# Nanobody replacements against a DUF1657 domain-containing protein

The target is a DUF1657 domain-containing protein, or possibly one domain of it. The site is a largely helical surface, and the binder is a 114-residue nanobody.

Target sequence: MTVQSDLKKALASAQSALGSYSTFAESTQDQSAKQMFQQMAQDMQRHIDQLNSRLSYIEKNNPLNQQ

Starting nanobody: QVQLVESGGGLVQAGGSLRLSCAASGSDISTRYVGWYRQAPGKQRELVAAIIGDRPPQYADSVKGRFTLSRDNAKNTVYLQMNSLKPEDTAVYYCNVIADGFYWGQGTQVTVSS

The predicted pose of the binder on its target:
């Protein structure tokens, strides 16, 4: 397994979680739980930002991606 | 500072179509959560459609098959194509982006007459 492959899998998992938390935040009627899911969605976006930044760095420095 | 400008709303007959736009500035939305929400008078805001990065868009059951969400990364803009509109689709439509916080546009009114 390459580190790039691991990062892509982590990214996919984080995106799935973000989608779920956003959906749960919309559907729940309990205001406390709604706020919790909103915060969890925001946290997952921060994780996605970190993973994309690392992937961008690795992809730019991978010889197979250069012309 | 993320700013979102929605446009494309209006009055349309049932069965008609509209395309909403959400133009973002201050943050690159190509890898972020972008959601379209709507709120009818006296109702809670509900998710209509969302896109996250390169994943397929997701849709609320009530709009699936009629609405299509797409993104133009060169323009930093997300579109919601709304076909086969029904009076029940009447609402203010809001664009939402998650960045260092939750950002919302001003909303655009969609009114579907029977």
């Amino acid at each position: 397994m390459t580190v790039q492959s691991d990062l892509k899998k982590a990214l996919a998992s984080a995106q799935s979680a973000l989608g779920s938390y956003s959906t749960f935040a919309e559907s729940t009627q309990d205001q406390s739980a709604k706020q919790m899911f909103q915060q969890m969605a925001q946290d997952m976006q921060r994780h996605i930002d970190q993973l994309n930044s690392r992937l961008s760095y690795i992809e730019k420095n991978n010889p197979l991606n250069q012309q | 500072q993320v700013q979102l400008v929605e446009s494309g709303g209006g009055l349309v007959q049932a069965g008609g179509s509209l395309r909403l736009s959400c133009a973002a500035s201050g943050s690159d939305i190509s890898t972020r959560y972008v959601g379209w929400y709507r709120q009818a008078p006296g109702k809670q805001r509900e998710l209509v459609a969302a896109i996250i990065g390169d994943r397929p868009p997701q849709y609320a059951d009530s709009v699936k098959g009629r609405f299509t969400l797409s993104r133009d990364n060169a323009k930093n803009t997300v579109y919601l194509q709304m076909n086969s509109l029904k009076p029940e689709d009447t609402a203010v439509y809001y664009c939402n982006v998650i960045a260092d916080g939750f950002y919302w546009g001003q909303g655009t009114q969609v009114t579907v007459s029977s």

The starting nanobody covers the target's Gln15, Leu18, Ser22 and Glu26, along with a second stretch from Gln38 to Asn52. Numbering runs sequentially along each chain and follows no antibody scheme. All structures and binding effects here come from computation, not experiment. Each mutant is built on the running best, initially the starting nanobody.

## T31N, R55L and F102Q

The binder's Thr31 (CDR1), Arg55 (CDR2) and Phe102 (CDR3) rest against target Asn52, Gln15 and the Gln38/Gln42 pair, respectively. Per the model, replacing all three probably lowers affinity. No reliable pose emerges, and no single replacement can be blamed.

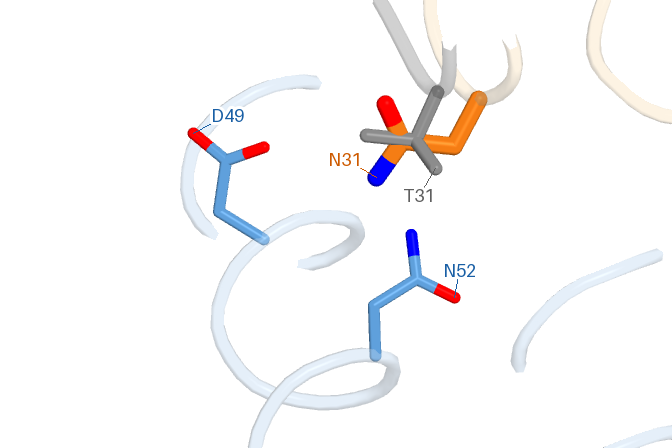
T31N near target Asp49 and Asn52, with the old side chain gray, the new one orange and target residues blue. Throughout, dashed lines are the polar contacts of just the one model drawn; the text follows the consensus of the predictions, so the two can differ.

## Y33N

Tyr33 in CDR1 lies on target Leu18 and Ser22 and makes a backbone hydrogen bond to Gln45. When Y33N is introduced, predicted binding is weakened. The pose becomes uncertain, perhaps because a small amide cannot cover Leu18 as a ring does.

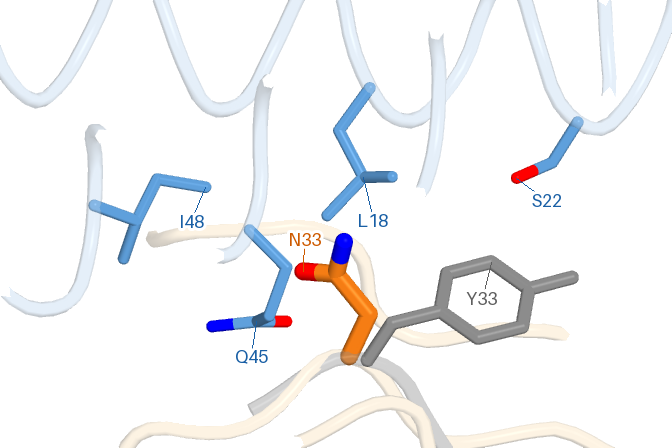
Y33N overlaid on the earlier pose, with target Leu18, Ser22, Gln45 and Ile48.

## Y33F, G101R and F102L

Tyr33 sits on target Leu18 and Ser22, Gly101 in CDR3 grazes Gln42, and Phe102 meets Gln38 and Gln42. With these replacements, modelled binding comes out much stronger, and this mutant becomes the running best.

Phe33 keeps the tyrosine's contacts, so the hydroxyl appears dispensable. Arg101 only brushes target Gln42, and Leu102 keeps Gln42 but leaves Gln38. Elsewhere, binder Leu47 reaches target Ser22, Gln58 hydrogen-bonds to Thr23, and Ile98 reaches Ala41. This suggests better overall seating, though the credit cannot be divided.

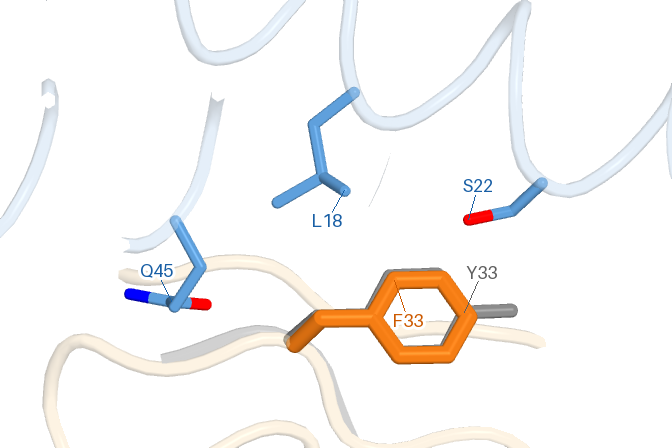
Y33F with target Leu18, Ser22 and Gln45.

## T31N, F33R and R55L

Thr31 skims target Gln45, Ile48 and Asn52, Phe33 covers Leu18 and Ser22, and Arg55 lies along Gln15 and Ser16. Relative to the running best, this set is predicted to strongly disfavor complex formation.

Asn31 gains a backbone hydrogen bond to target Gln45 and packs against Asn52, and Arg33 adds a hydrogen bond to Ser22. However, Leu55 loses Ser16, and binder Leu47, Gln58 and Leu102 lose their contacts. Placing a charge against the target's nonpolar Leu18 may contribute.

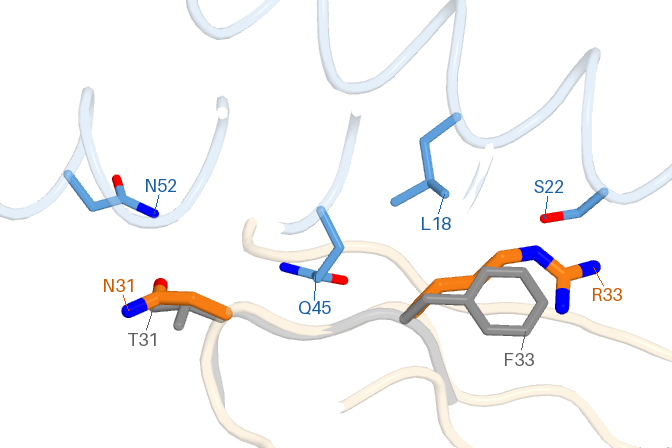
F33R and T31N with target Leu18, Ser22, Gln45 and Asn52.

## T31N, R32P and F33L

In CDR1, Thr31 touches the target lightly, Arg32 packs against Gln45 and forms a salt bridge with Asp49, and Phe33 covers Leu18 and Ser22. The modelled complex with this mutant is likely far looser than with the running best. Its pose is unresolved. Charge and ring disappear together, and proline may also distort the loop.

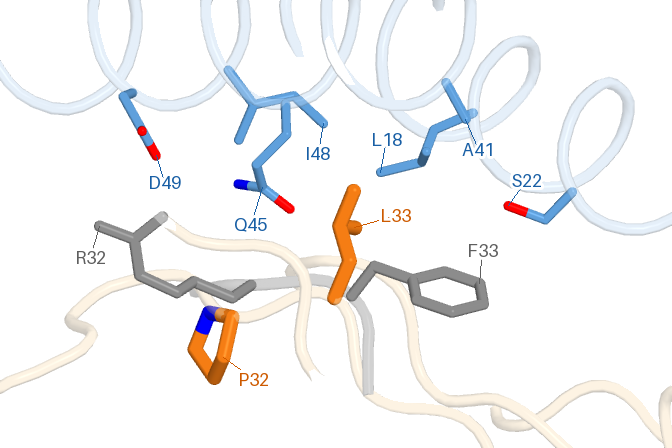
F33L and R32P overlaid on the earlier pose, with target Leu18, Ser22, Gln45 and Asp49.

## R32L

Arg32 runs along target Gln45 to pair with Asp49. With R32L introduced, predicted affinity falls sharply. No dependable pose remains, plausibly because leucine offers hydrocarbon for packing but no charge for Asp49.

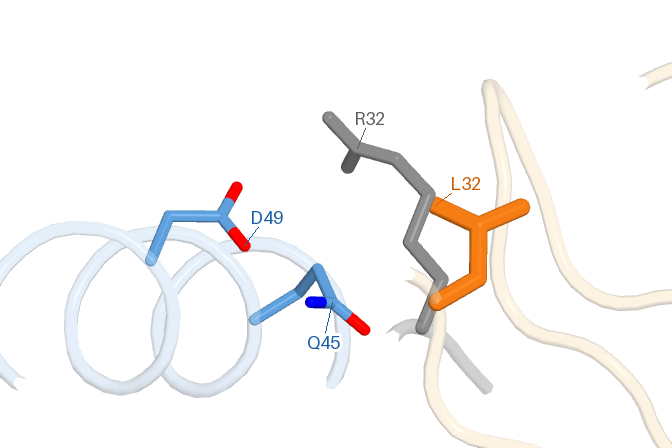
R32L with target Gln45 and Asp49.

## R32Y

Here an aromatic residue replaces the arginine that meets target Gln45 and Asp49. Per the model, R32Y probably lowers affinity a great deal. The binder's placement is uncertain, suggesting that bulk and a hydroxyl cannot substitute for the salt bridge.

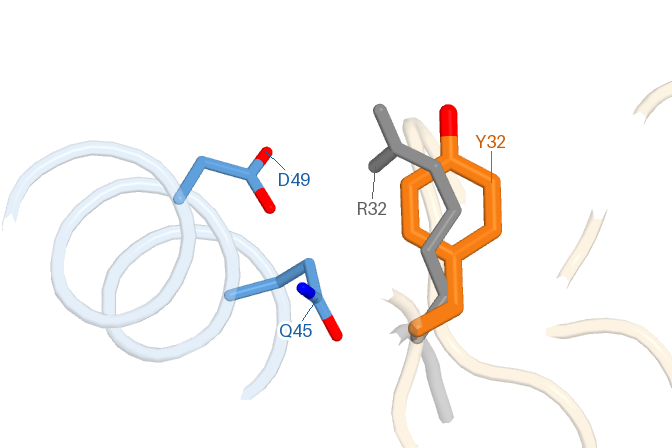
R32Y with target Gln45 and Asp49.

## I52L, I98V and L102I

Ile52 in CDR2 contacts target Gln15 and Leu18, Ile98 in CDR3 spans Ala41, Gln42 and Gln45, and Leu102 meets Gln42. When these replacements enter the running best, computed binding is greatly weakened. The model finds no convincing pose. All three remain aliphatic, so branching or length may matter at one or more of these positions.

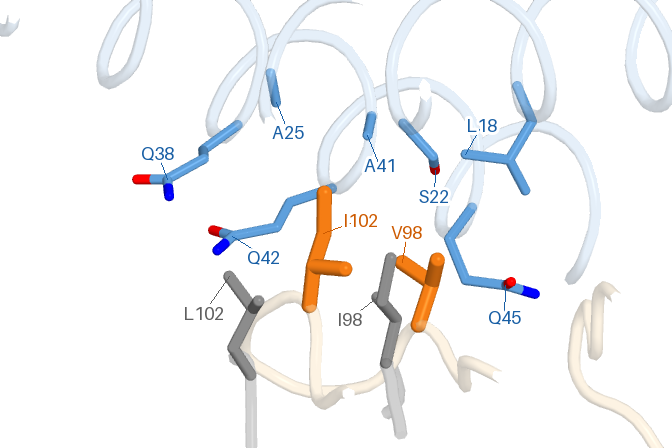
I98V and L102I with target Gln38, Ala41, Gln42 and Gln45.

## G53S

Gly53 in CDR2 just grazes target Gln15. With G53S, predicted binding comes out much weaker than for the running best. Ser53 hydrogen-bonds to target Gln15 and Thr31 gains a backbone bond to Gln45, but binder Leu47, Gln58 and Leu102 lose their contacts. A side chain here may shift how the loop sits.

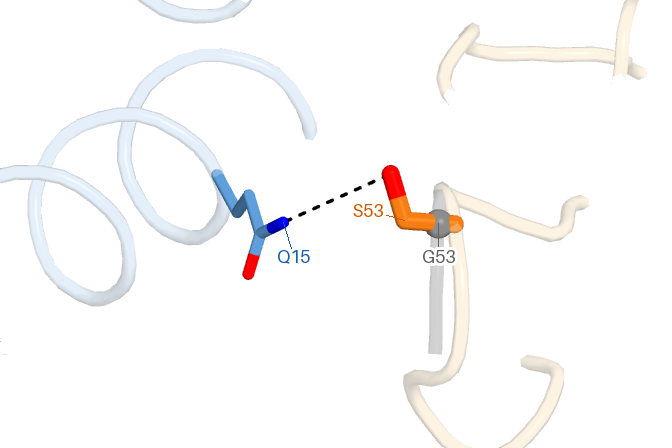
G53S with target Gln15.

## R32H, R55L and I98F

Arg32 pairs with target Asp49, Arg55 lies along Gln15 and Ser16, and Ile98 spans Ala41, Gln42 and Gln45. In the model, this combination seems to strongly disfavor complex formation. No pose is well defined. Histidine is shorter than arginine and mostly neutral, which could be enough, but the other replacements may also contribute.

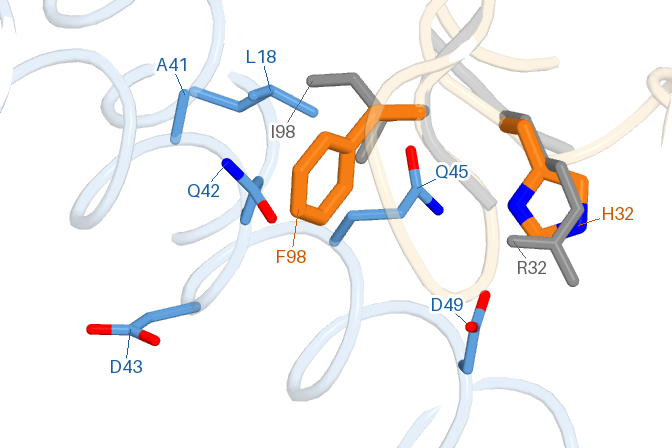
I98F and R32H overlaid on the earlier pose, with target Ala41, Gln42, Gln45 and Asp49.

## R32N

A small polar residue replaces Arg32, the partner of target Gln45 and Asp49. The complex bearing R32N is predicted to be far looser. The pose is again uncertain. Together with leucine and tyrosine, asparagine points to a need for arginine's reach and charge.

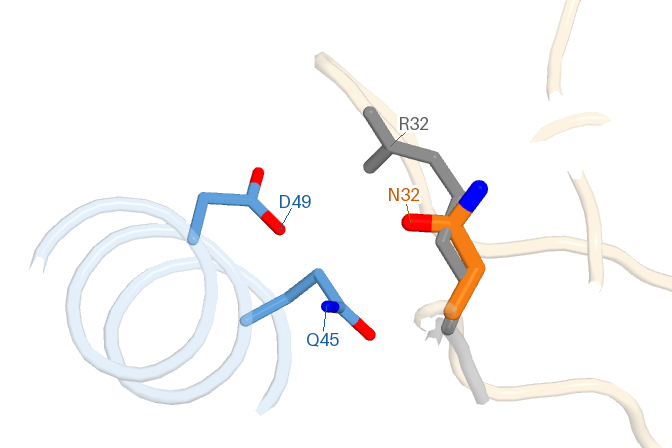
R32N overlaid on the earlier pose, with target Gln45 and Asp49.

## F33W

Phe33 covers target Leu18 and Ser22, with a backbone hydrogen bond to Gln45. With F33W introduced, predicted affinity rises, and this mutant becomes the running best.

Trp33 keeps those contacts and extends over target Gly19. Glycine leaves an open patch on a helix, which the broader indole probably fills. Binder Thr31 gains a backbone bond to target Gln45, and Ile52 moves from Leu18 to Ile48. Binder Leu47 leaves target Ser22, and Leu102 eases off Gln42.

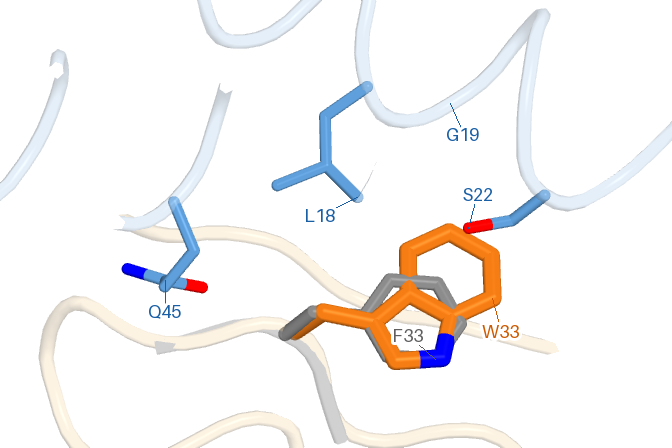
F33W with target Leu18, Gly19, Ser22 and Gln45.

## R55S, I98L and R101I

Arg55 contacts target Gln15 and Ser16, Ile98 spans Ala41, Gln42 and Gln45, and Arg101 brushes Gln42. Per the model, these replacements probably reduce affinity substantially. No trustworthy pose results. Shortening residue 55 or reshaping residue 98 could cost packing, but neither is tested alone.

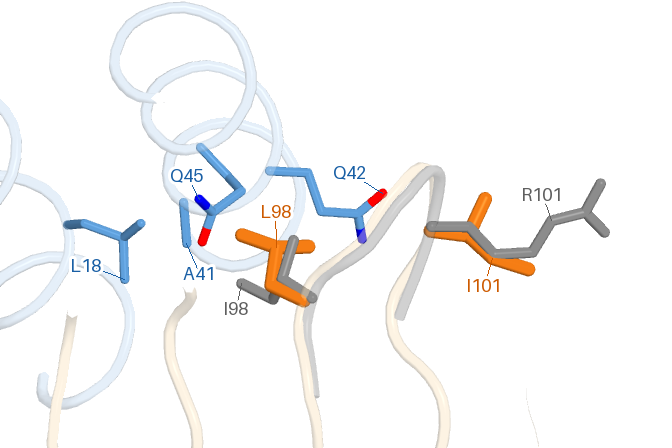
I98L and R101I overlaid on the earlier pose, with target Ala41, Gln42 and Gln45.

## L102Q

Leu102 now makes only glancing contact with target Gln42. When L102Q is introduced, modelled binding is greatly weakened. Gln102 skims target Gln38 and Gln42, binder Ile52 returns from Ile48 to Leu18, and Gln58 loses its bond to Thr23. The slight contacts at position 102 do not explain so large an effect.

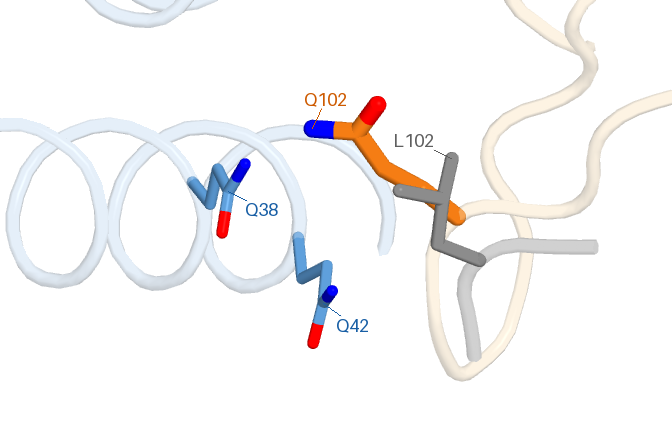
L102Q with target Gln38 and Gln42.

## G53M

Gly53 lies at the edge of target Gln15. With G53M, computed binding comes out weaker than for the running best, although Met53 packs against target Leu11 and Gln15. Since serine also adds contact and loses ground, the loop may depend on glycine's backbone freedom.

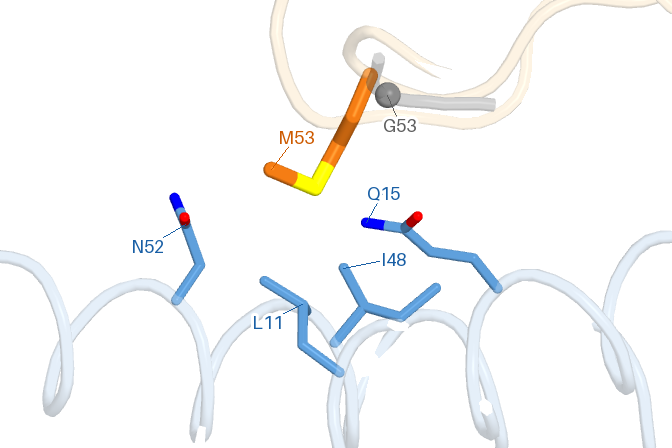
G53M with target Leu11, Gln15, Ile48 and Asn52.

## T31H, R101L and L102T

Thr31 makes a backbone hydrogen bond to target Gln45, while Arg101 and Leu102 brush Gln42. Relative to the running best, this set seems to disfavor complex formation in the model. His31 keeps the backbone bond, hydrogen-bonds to target Asp49 and packs against Asn52. Leu101 still grazes Gln42, and Thr102 hydrogen-bonds to it. These added contacts leave the decline unexplained.

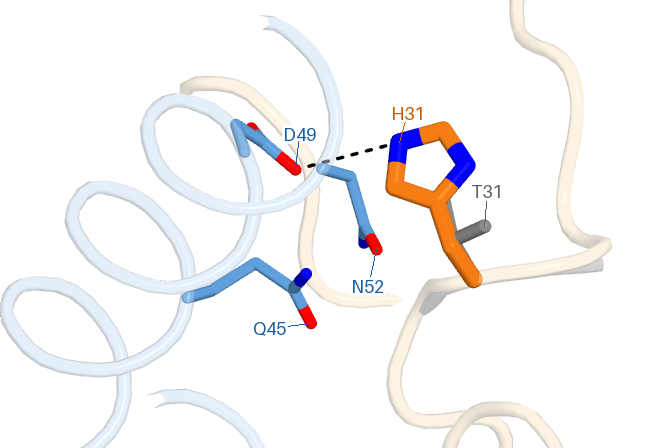
T31H with target Gln45, Asp49 and Asn52.

## T31N, W33Y and R55L

Thr31 bonds to target Gln45, Trp33 covers Leu18, Gly19 and Ser22, and Arg55 meets Gln15 and Ser16. The predicted complex with this mutant is likely much looser. Its pose is unclear. The smaller ring may uncover Gly19, though T31N and R55L also appear only in mutants that lose ground.

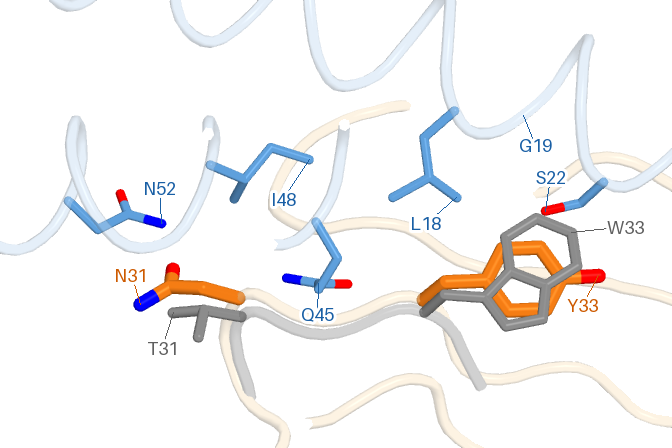
W33Y and T31N with target Leu18, Gly19, Ser22, Gln45 and Asn52.

## D54Y

Asp54 in CDR2 has only a faint contact with target Gln15. With D54Y introduced, predicted affinity falls. Tyr54 makes no consistent contact with the target, so any effect may act through the loop's shape or charge.

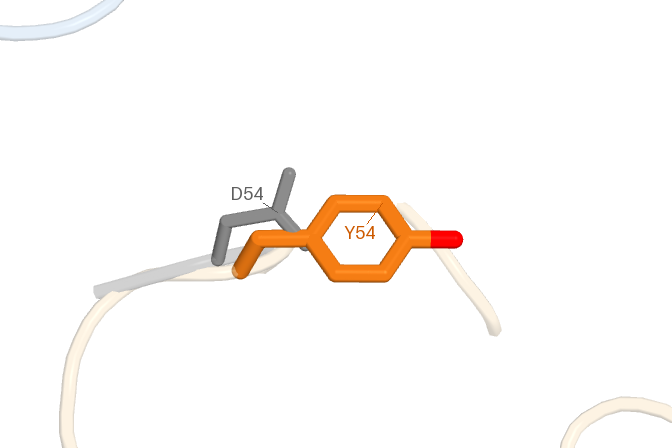
Close-up of D54Y, with no target residue near enough to be drawn.

## What the predictions favor

The best design is the F33W mutant, which differs from the start by Y33W, G101R and F102L. It is predicted to bind much more strongly than the starting nanobody, and its modelled interface is moderately confident.

Final nanobody: QVQLVESGGGLVQAGGSLRLSCAASGSDISTRWVGWYRQAPGKQRELVAAIIGDRPPQYADSVKGRFTLSRDNAKNTVYLQMNSLKPEDTAVYYCNVIADRLYWGQGTQVTVSS

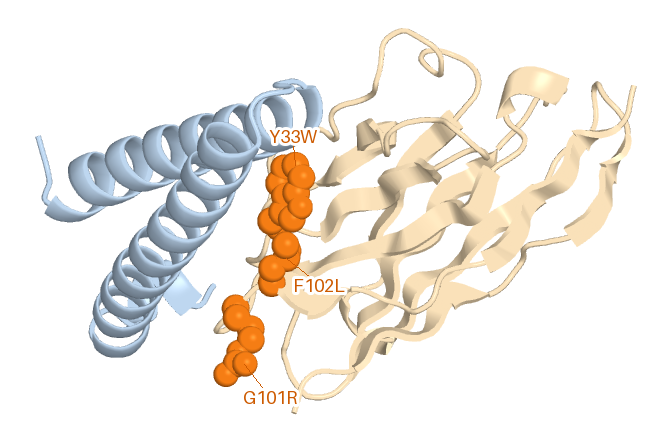
The final complex, with the target pale blue, the binder pale orange and side chains that differ from the start as orange spheres.

The clearest preferences lie in CDR1. The predictions favor arginine at binder position 32, reaching past target Gln45 to Asp49, and a broad aromatic at 33, best of all tryptophan, over Leu18, Gly19 and Ser22. Both Thr31 and Trp33 add backbone hydrogen bonds to target Gln45.

Around this core, binder Ile52 packs against target Gln15 and Ile48, Arg55 against Gln15 and Ser16, and Ile98 against Ala41, Gln42 and Gln45. Keeping them is favored, although they are only replaced in combinations. Binder Gln58 hydrogen-bonds to target Thr23, and framework Tyr37, Leu47 and Arg45 meet Glu26, the arginine through a salt bridge.

The predictions favor keeping Gly53, Asp54 and Leu102 despite their slight contacts. They argue against neutral residues at 32, a small polar residue at 33, and judging a replacement only by the hydrogen bonds or packing it adds locally.